Editing a nanobody against a Sphingomonas NIL domain-containing protein

The target is a NIL domain-containing protein from Sphingomonas.

Target sequence: MTVRFHVAGVASPDLPLRVLNLLAVRSIAVDEARVERDGDTYRIGVAVSGLEEGVAELLLAKMGALVLVESASLG

Starting nanobody: EVQLVESGGGLVQPGRSLTLSCAASGFLSRFNNVGWYRQAPGKQRELVAAISYGRPSYADSVKGRFTISRDNAKNSIYLQMNSLRPEDTALYYCAAASASDLDTTYWGQGTQVTVSS

Structure prediction before any mutation:
Amino acid sequence: MTVRFHVAGVASPDLPLRVLNLLAVRSIAVDEARVERDGDTYRIGVAVSGLEEGVAELLLAKMGALVLVESASLG
Amino acid sequence: EVQLVESGGGLVQPGRSLTLSCAASGFLSRFNNVGWYRQAPGKQRELVAAISYGRPSYADSVKGRFTISRDNAKNSIYLQMNSLRPEDTALYYCAAASASDLDTTYWGQGTQVTVSS
Repeated sequence: MTVRFHVAGVASPDLPLRVLNLLAVRSIAVDEARVERDGDTYRIGVAVSGLEEGVAELLLAKMGALVLVESASLG
Repeated sequence: EVQLVESGGGLVQPGRSLTLSCAASGFLSRFNNVGWYRQAPGKQRELVAAISYGRPSYADSVKGRFTISRDNAKNSIYLQMNSLRPEDTALYYCAAASASDLDTTYWGQGTQVTVSS
């Protein structure tokens, strides 16, 4: 099952790195990562497979708590 | 270890102004990202204003009313809040993060701003 995360936040150079780092430190492989700039906003999409349902909710909560994040959701 | 301490909150009437300050115990210059957040009772914390690599940004609800600034020499982050409204009532936190440490965000304990009609 592929889970898709969507994060919007301030277009800081390190924000995409902080999102991906949440997965990397948990040894979770990323199937796809996209970063799109919309003015002063980054829109970041991350797709992962094989997550247990509880882990997806944990990751979503941690993404929403990152500095400079305005919103985070599952797609 | 860096500590962030907010001050300047209080009770004010609508239409008035407040300046919040956030003092850092270490060198503020190491932080690429600084920001102000707020959380009202029963609501999620929201980003109010940030400076990222020298560029300020603001939530739509405060644009034109609030101004974020930083003074690295004084190790301080400021939020000038003008034309305050009752919906600005919240606990206000400052936050700082460095690109050299992707795992850590430093948060203050917060200062209360109450705008009573």

All structures and binding outcomes here are computed, not measured.

The first mutant is L102T, in the binder's CDR3, where leucine rests against the target's helical L17, R18 and N21 and makes a backbone hydrogen bond to R18. The substitution is predicted to reduce affinity, so the starting design remains the template. No reliable pose emerges, but threonine may be too short to cover that surface.

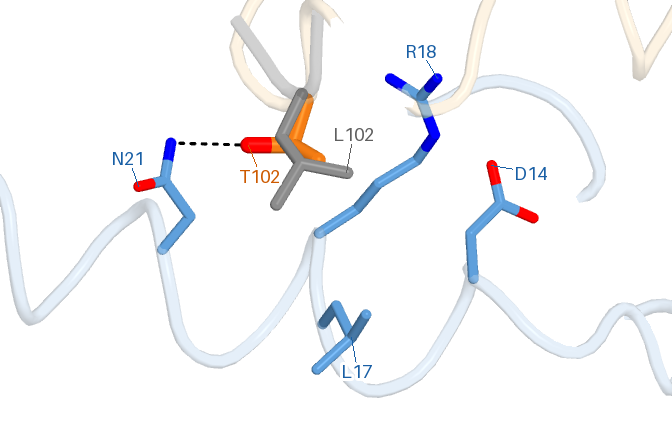
L102T beside target D14, L17, R18 and N21, with the old side chain gray, the new one orange and target residues blue. In every panel, a dashed line is a polar contact in that particular model; the text goes by what most predictions agree on, which may be fewer bonds.

L102H puts an imidazole in place of the same helix-facing leucine. This mutant is modelled as a worse binder than the template. Its placement is uncertain, though a flat, polar ring plausibly fits less well than a branched hydrocarbon.

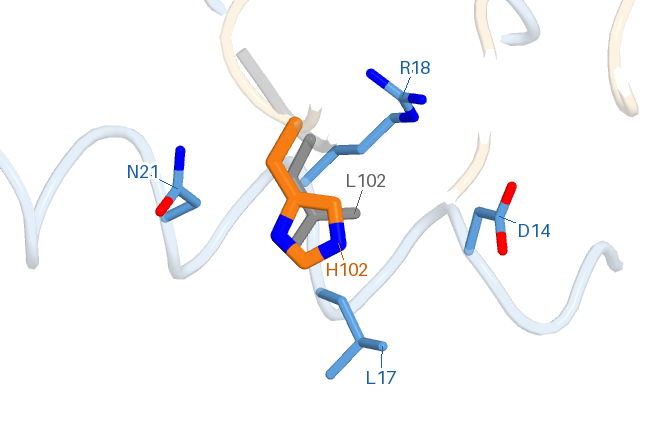
L102H with target D14, L17, R18 and N21.

L102D exchanges that leucine for an acid near target R18. With it, the target is expected to be held far more weakly. There is no dependable pose, but any attraction to the arginine apparently fails to repay the lost nonpolar contact.

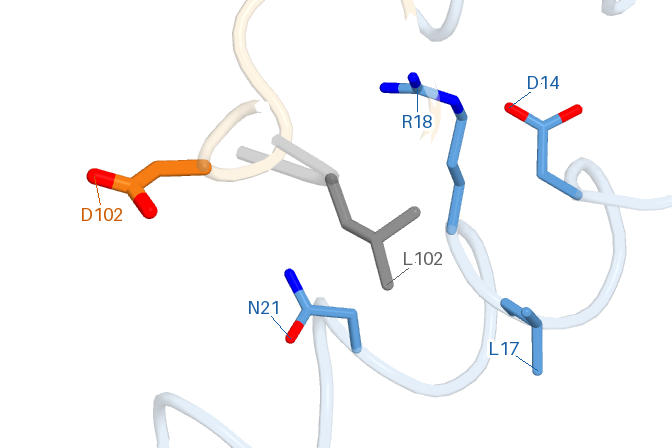
L102D, laid onto the template's pose, with target D14, L17, R18 and N21.

S57H changes a CDR2 serine that only grazes target V10. Predicted engagement intensifies, and this mutant becomes the template. Histidine lies against V10, on a strand, while binder A97 loses contact with target V67. The ring probably fills space that serine leaves empty.

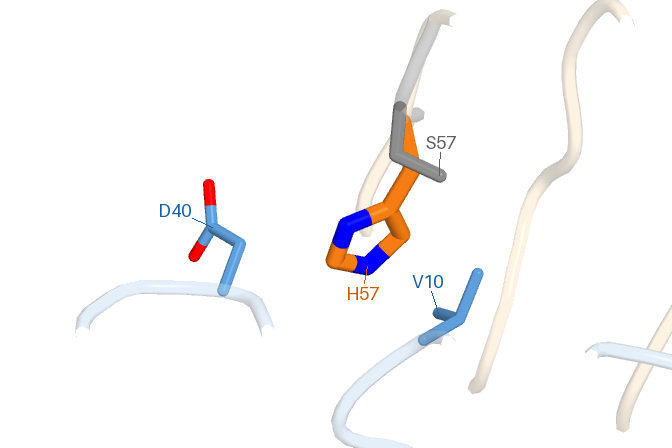
S57H with target V10 and D40.

N33R replaces a CDR1 asparagine that hydrogen-bonds to target S12 and D14 and touches L68. The substitution sharply reduces computed affinity. No trustworthy pose results; arginine may be too long here, and its charge could repel target R18.

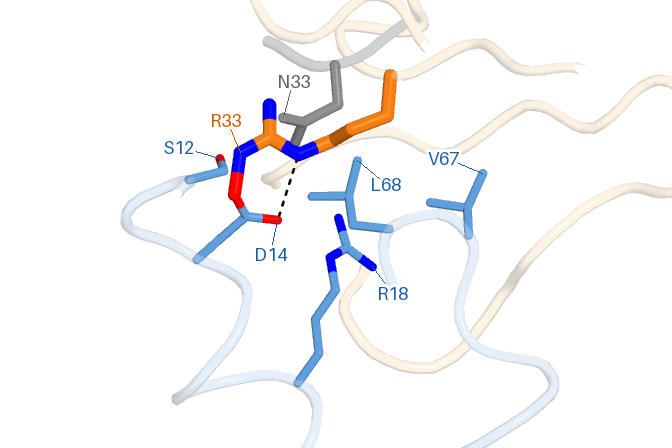
N33R among target S12, D14, R18, V67 and L68.

R55K alters a CDR2 arginine that forms a salt bridge with target D40 but also sits near the target's positive R37. The mutant is predicted to bind as well as the template, which is kept. Lysine makes no lasting contact, so perhaps the lost attraction and repulsion roughly cancel.

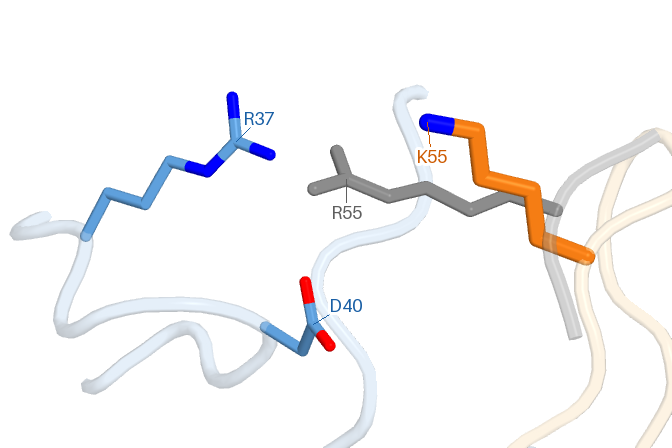
R55K with target R37 and D40.

S52Q/S98Q/L102W enlarges three binder residues: S52, hydrogen-bonded to target S12; S98, whose backbone bonds to target R18; and the helix-facing L102. Should these be adopted, the modelled hold becomes far weaker. The complex cannot be placed with confidence. Crowding is plausible, but no single edit can be blamed.

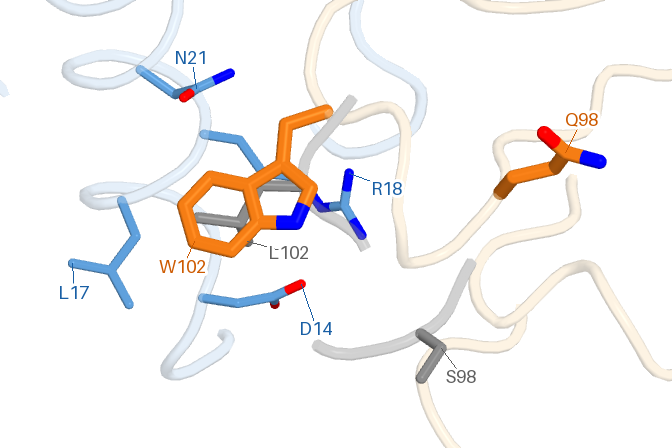
L102W and S98Q with target D14, L17, R18 and N21.

Y53R/D101I/D103S spans CDR2 and CDR3. Binder Y53 covers target P13 and D14, the D101 backbone bonds to target R18, and D103 hydrogen-bonds to target N21. Predicted engagement fades. R53 keeps only P13, I101 meets target L17, R18 and N21, and S103 bonds to R18. Binder A99 and L102 lose some packing as N33, S52 and A97 gain some. The new contacts may merely displace better ones, though the edits cannot be separated.

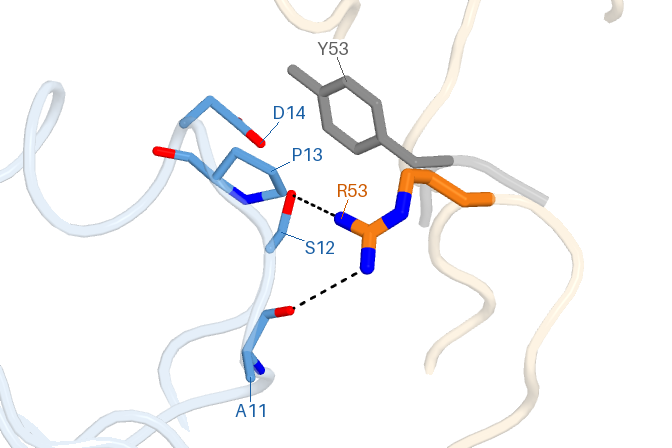
Y53R beside target A11, S12, P13 and D14.

R55H returns to the binder arginine near target R37 and D40. The substitution is neutral for computed affinity and is not carried forward. Histidine, like lysine, finds no stable partner, suggesting that this position contributes little overall.

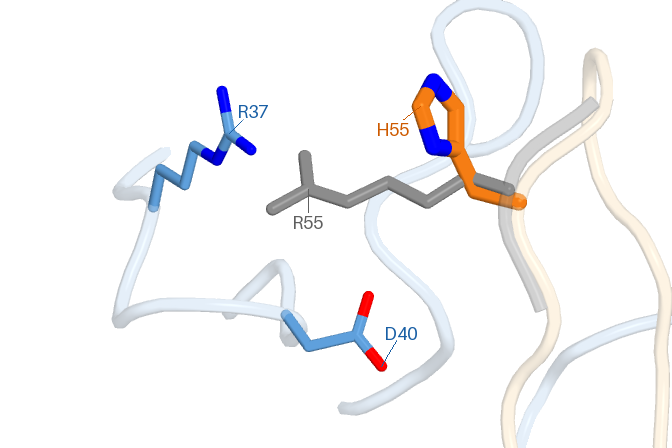
R55H with target R37 and D40.

A99L enlarges a CDR3 alanine lying against target D14. The mutant is modelled as a poorer binder than the template. Leucine still touches D14, while target V67 trades contact with binder T105 for A97. A bulky hydrocarbon may suit the acidic neighbour poorly and nudge the loop.

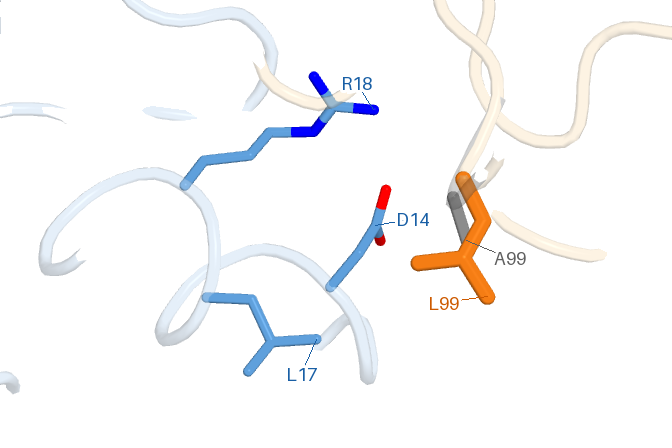
A99L with target D14, L17 and R18.

S98D puts an acid where the binder's backbone hydrogen-bonds to target R18. The target is expected to be held about equally tightly, and the template stands. Aspartate keeps that bond without adding a salt bridge, which probably explains the indifference.

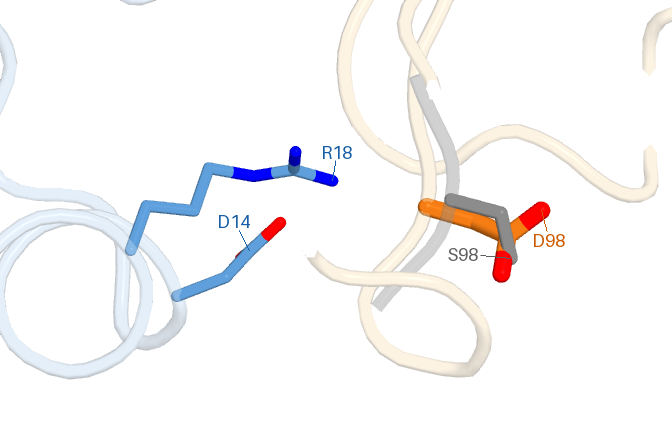
S98D with target D14 and R18.

N33D charges the CDR1 asparagine that contacts target S12, D14 and L68 while preserving its size. Predicted engagement strengthens, making this the template. Aspartate retains S12 and L68 and forms a salt bridge with target R18, which seems to outweigh having the like-charged D14 nearby. Binder Y53 now hydrogen-bonds to D14 and A97 regains target V67, while S98 and L102 release R18 and A99 leaves D14.

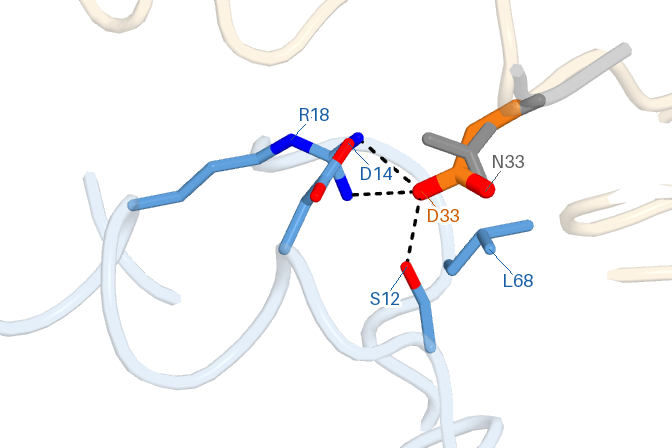
N33D among target S12, D14, R18 and L68.

A99G/L102T/T105M reworks CDR3, where A99 now just brushes target D14, L102 leans on target L17 and N21, and T105 hardly reaches target V67. Together the substitutions enhance predicted affinity, and all three enter the template. The G99 backbone bonds to target D14 and R18, M105 spreads across target R18, L66 and V67, and T102 makes only glancing contact. Binder S100 picks up L17, and A50 and A95 gain packing, although Y37 loses V67 and D103 loses N21. L102T was harmful alone in the starting design, so its changed surroundings probably compensate, but no edit can take individual credit.

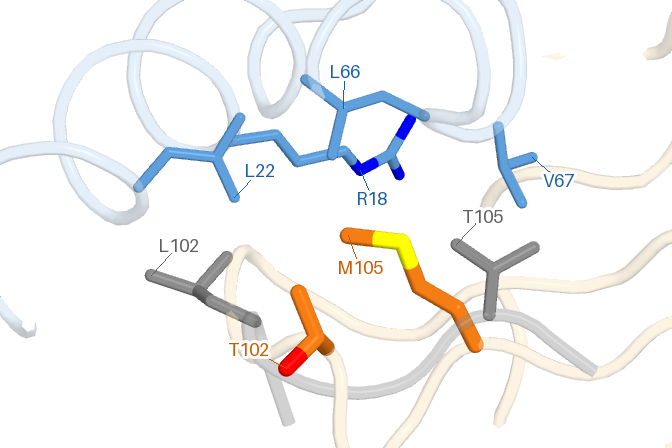
L102T and T105M, with the old binder laid onto the new pose, beside target R18, L22, L66 and V67.

R55L removes the charge from a binder arginine that now lies near target R37 without bridging to D40. The mutant is computed to be about as good a binder as the template, which stays. Leucine has no persistent contact, again suggesting a dispensable position, and binder G99 loses its bond to target D14 at no evident cost.

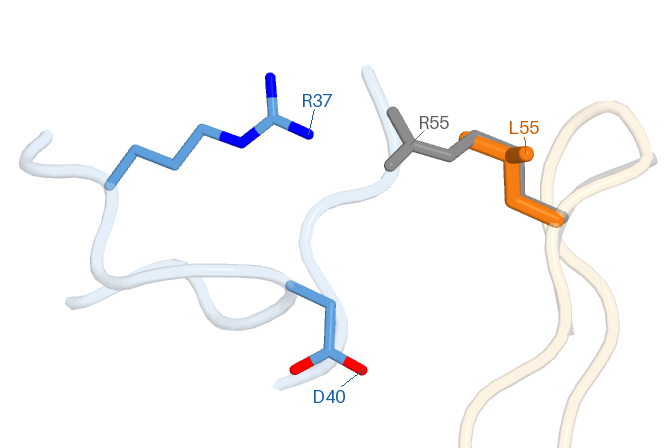
R55L with target R37 and D40.

D101P replaces a CDR3 aspartate that skims target N21. If it is adopted, the target is predicted to be held more weakly. Proline's backbone bonds to N21, but binder G99 loses its bond to target R18 and A50 comes off target L68. The rigid ring may distort the loop.

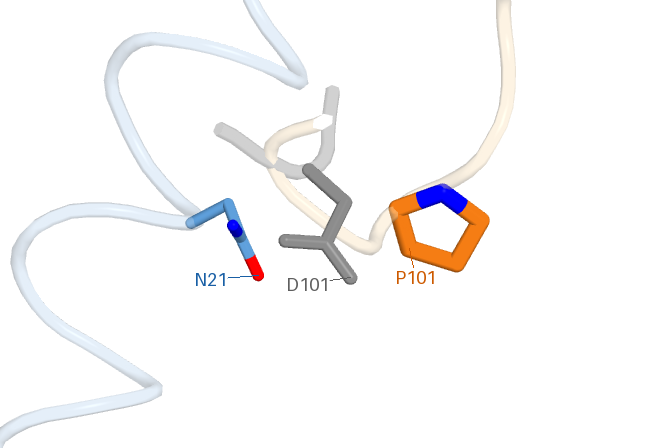
D101P, with the old binder laid onto the new pose, beside target N21.

A96G trims a CDR3 alanine at the fringe of target V67. Modelled engagement remains steady, and the template is unchanged. Glycine is equally peripheral. New hydrogen bonds from binder Y37 and D101 to target V69 and N21 may offset contacts lost by binder A95 and G99.

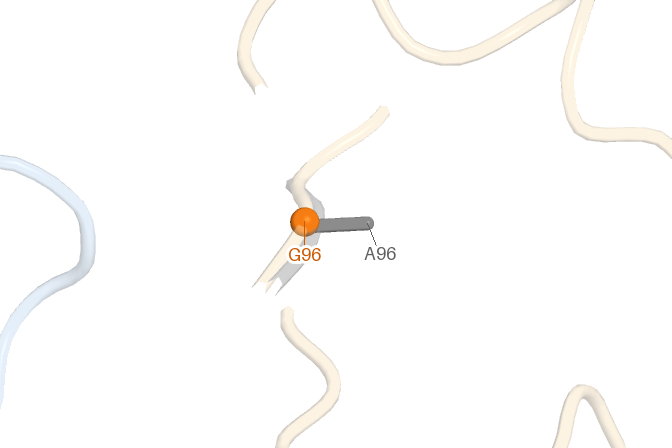
A96G, with no target residue near enough to draw.

M105D swaps the binder methionine spanning target R18, L66 and V67 for a short acid. The substitution lowers predicted affinity. Aspartate touches V67 and bonds to its backbone but reaches neither of the others, and binder D33 and S100 stop packing against R18. This largely nonpolar patch probably prefers a long hydrophobic side chain.

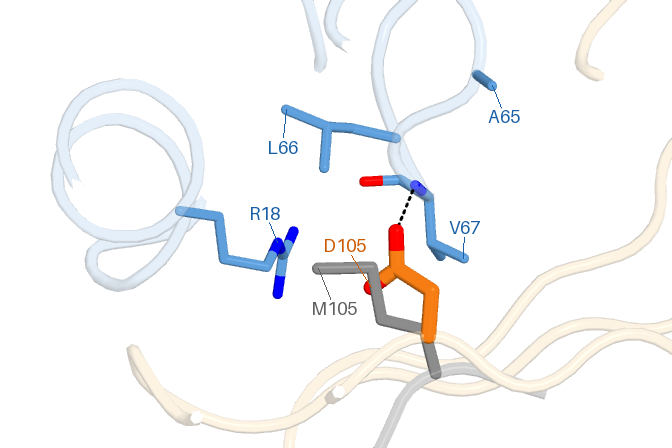
M105D with target R18, A65, L66 and V67.

The best design overall is N33D/S57H/A99G/L102T/T105M. It is predicted to bind far better than the starting nanobody, with moderate confidence in the modelled interface.

Final sequence: EVQLVESGGGLVQPGRSLTLSCAASGFLSRFNDVGWYRQAPGKQRELVAAISYGRPHYADSVKGRFTISRDNAKNSIYLQMNSLRPEDTALYYCAAASGSDTDTMYWGQGTQVTVSS

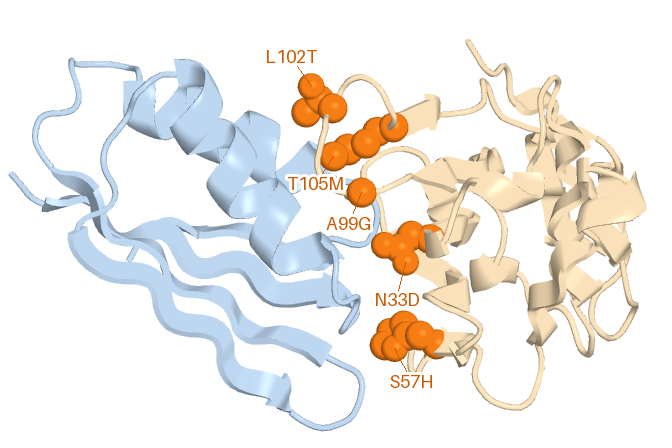
The final complex, with the target pale blue, the binder pale orange and side chains that differ from the start as orange spheres.

The predictions favor a binder that surrounds target R18 and covers the hydrophobic loop from L66 to L68. That means a short acid at binder position 33 and a long nonpolar side chain at 105, along with histidine at 57 to reach target V10. Position 99 seems best kept small, with its backbone free to bond to target D14 and R18, although glycine was only tried in combination. The best design also retains S52 and Y53 against the target's S12 to D14 stretch, and framework Y37, L47 and W107 around target V67 and L68.

The predictions disfavor arginine at binder position 33, leucine at 99, proline at 101, aspartate at 105, and enlarging 52, 98 and 102 together. Leucine is preferred at 102 while it covers the target helix, with threonine accepted in a reworked loop where S100 takes over that surface. The single edits tried at 55, 96 and 98 make little predicted difference.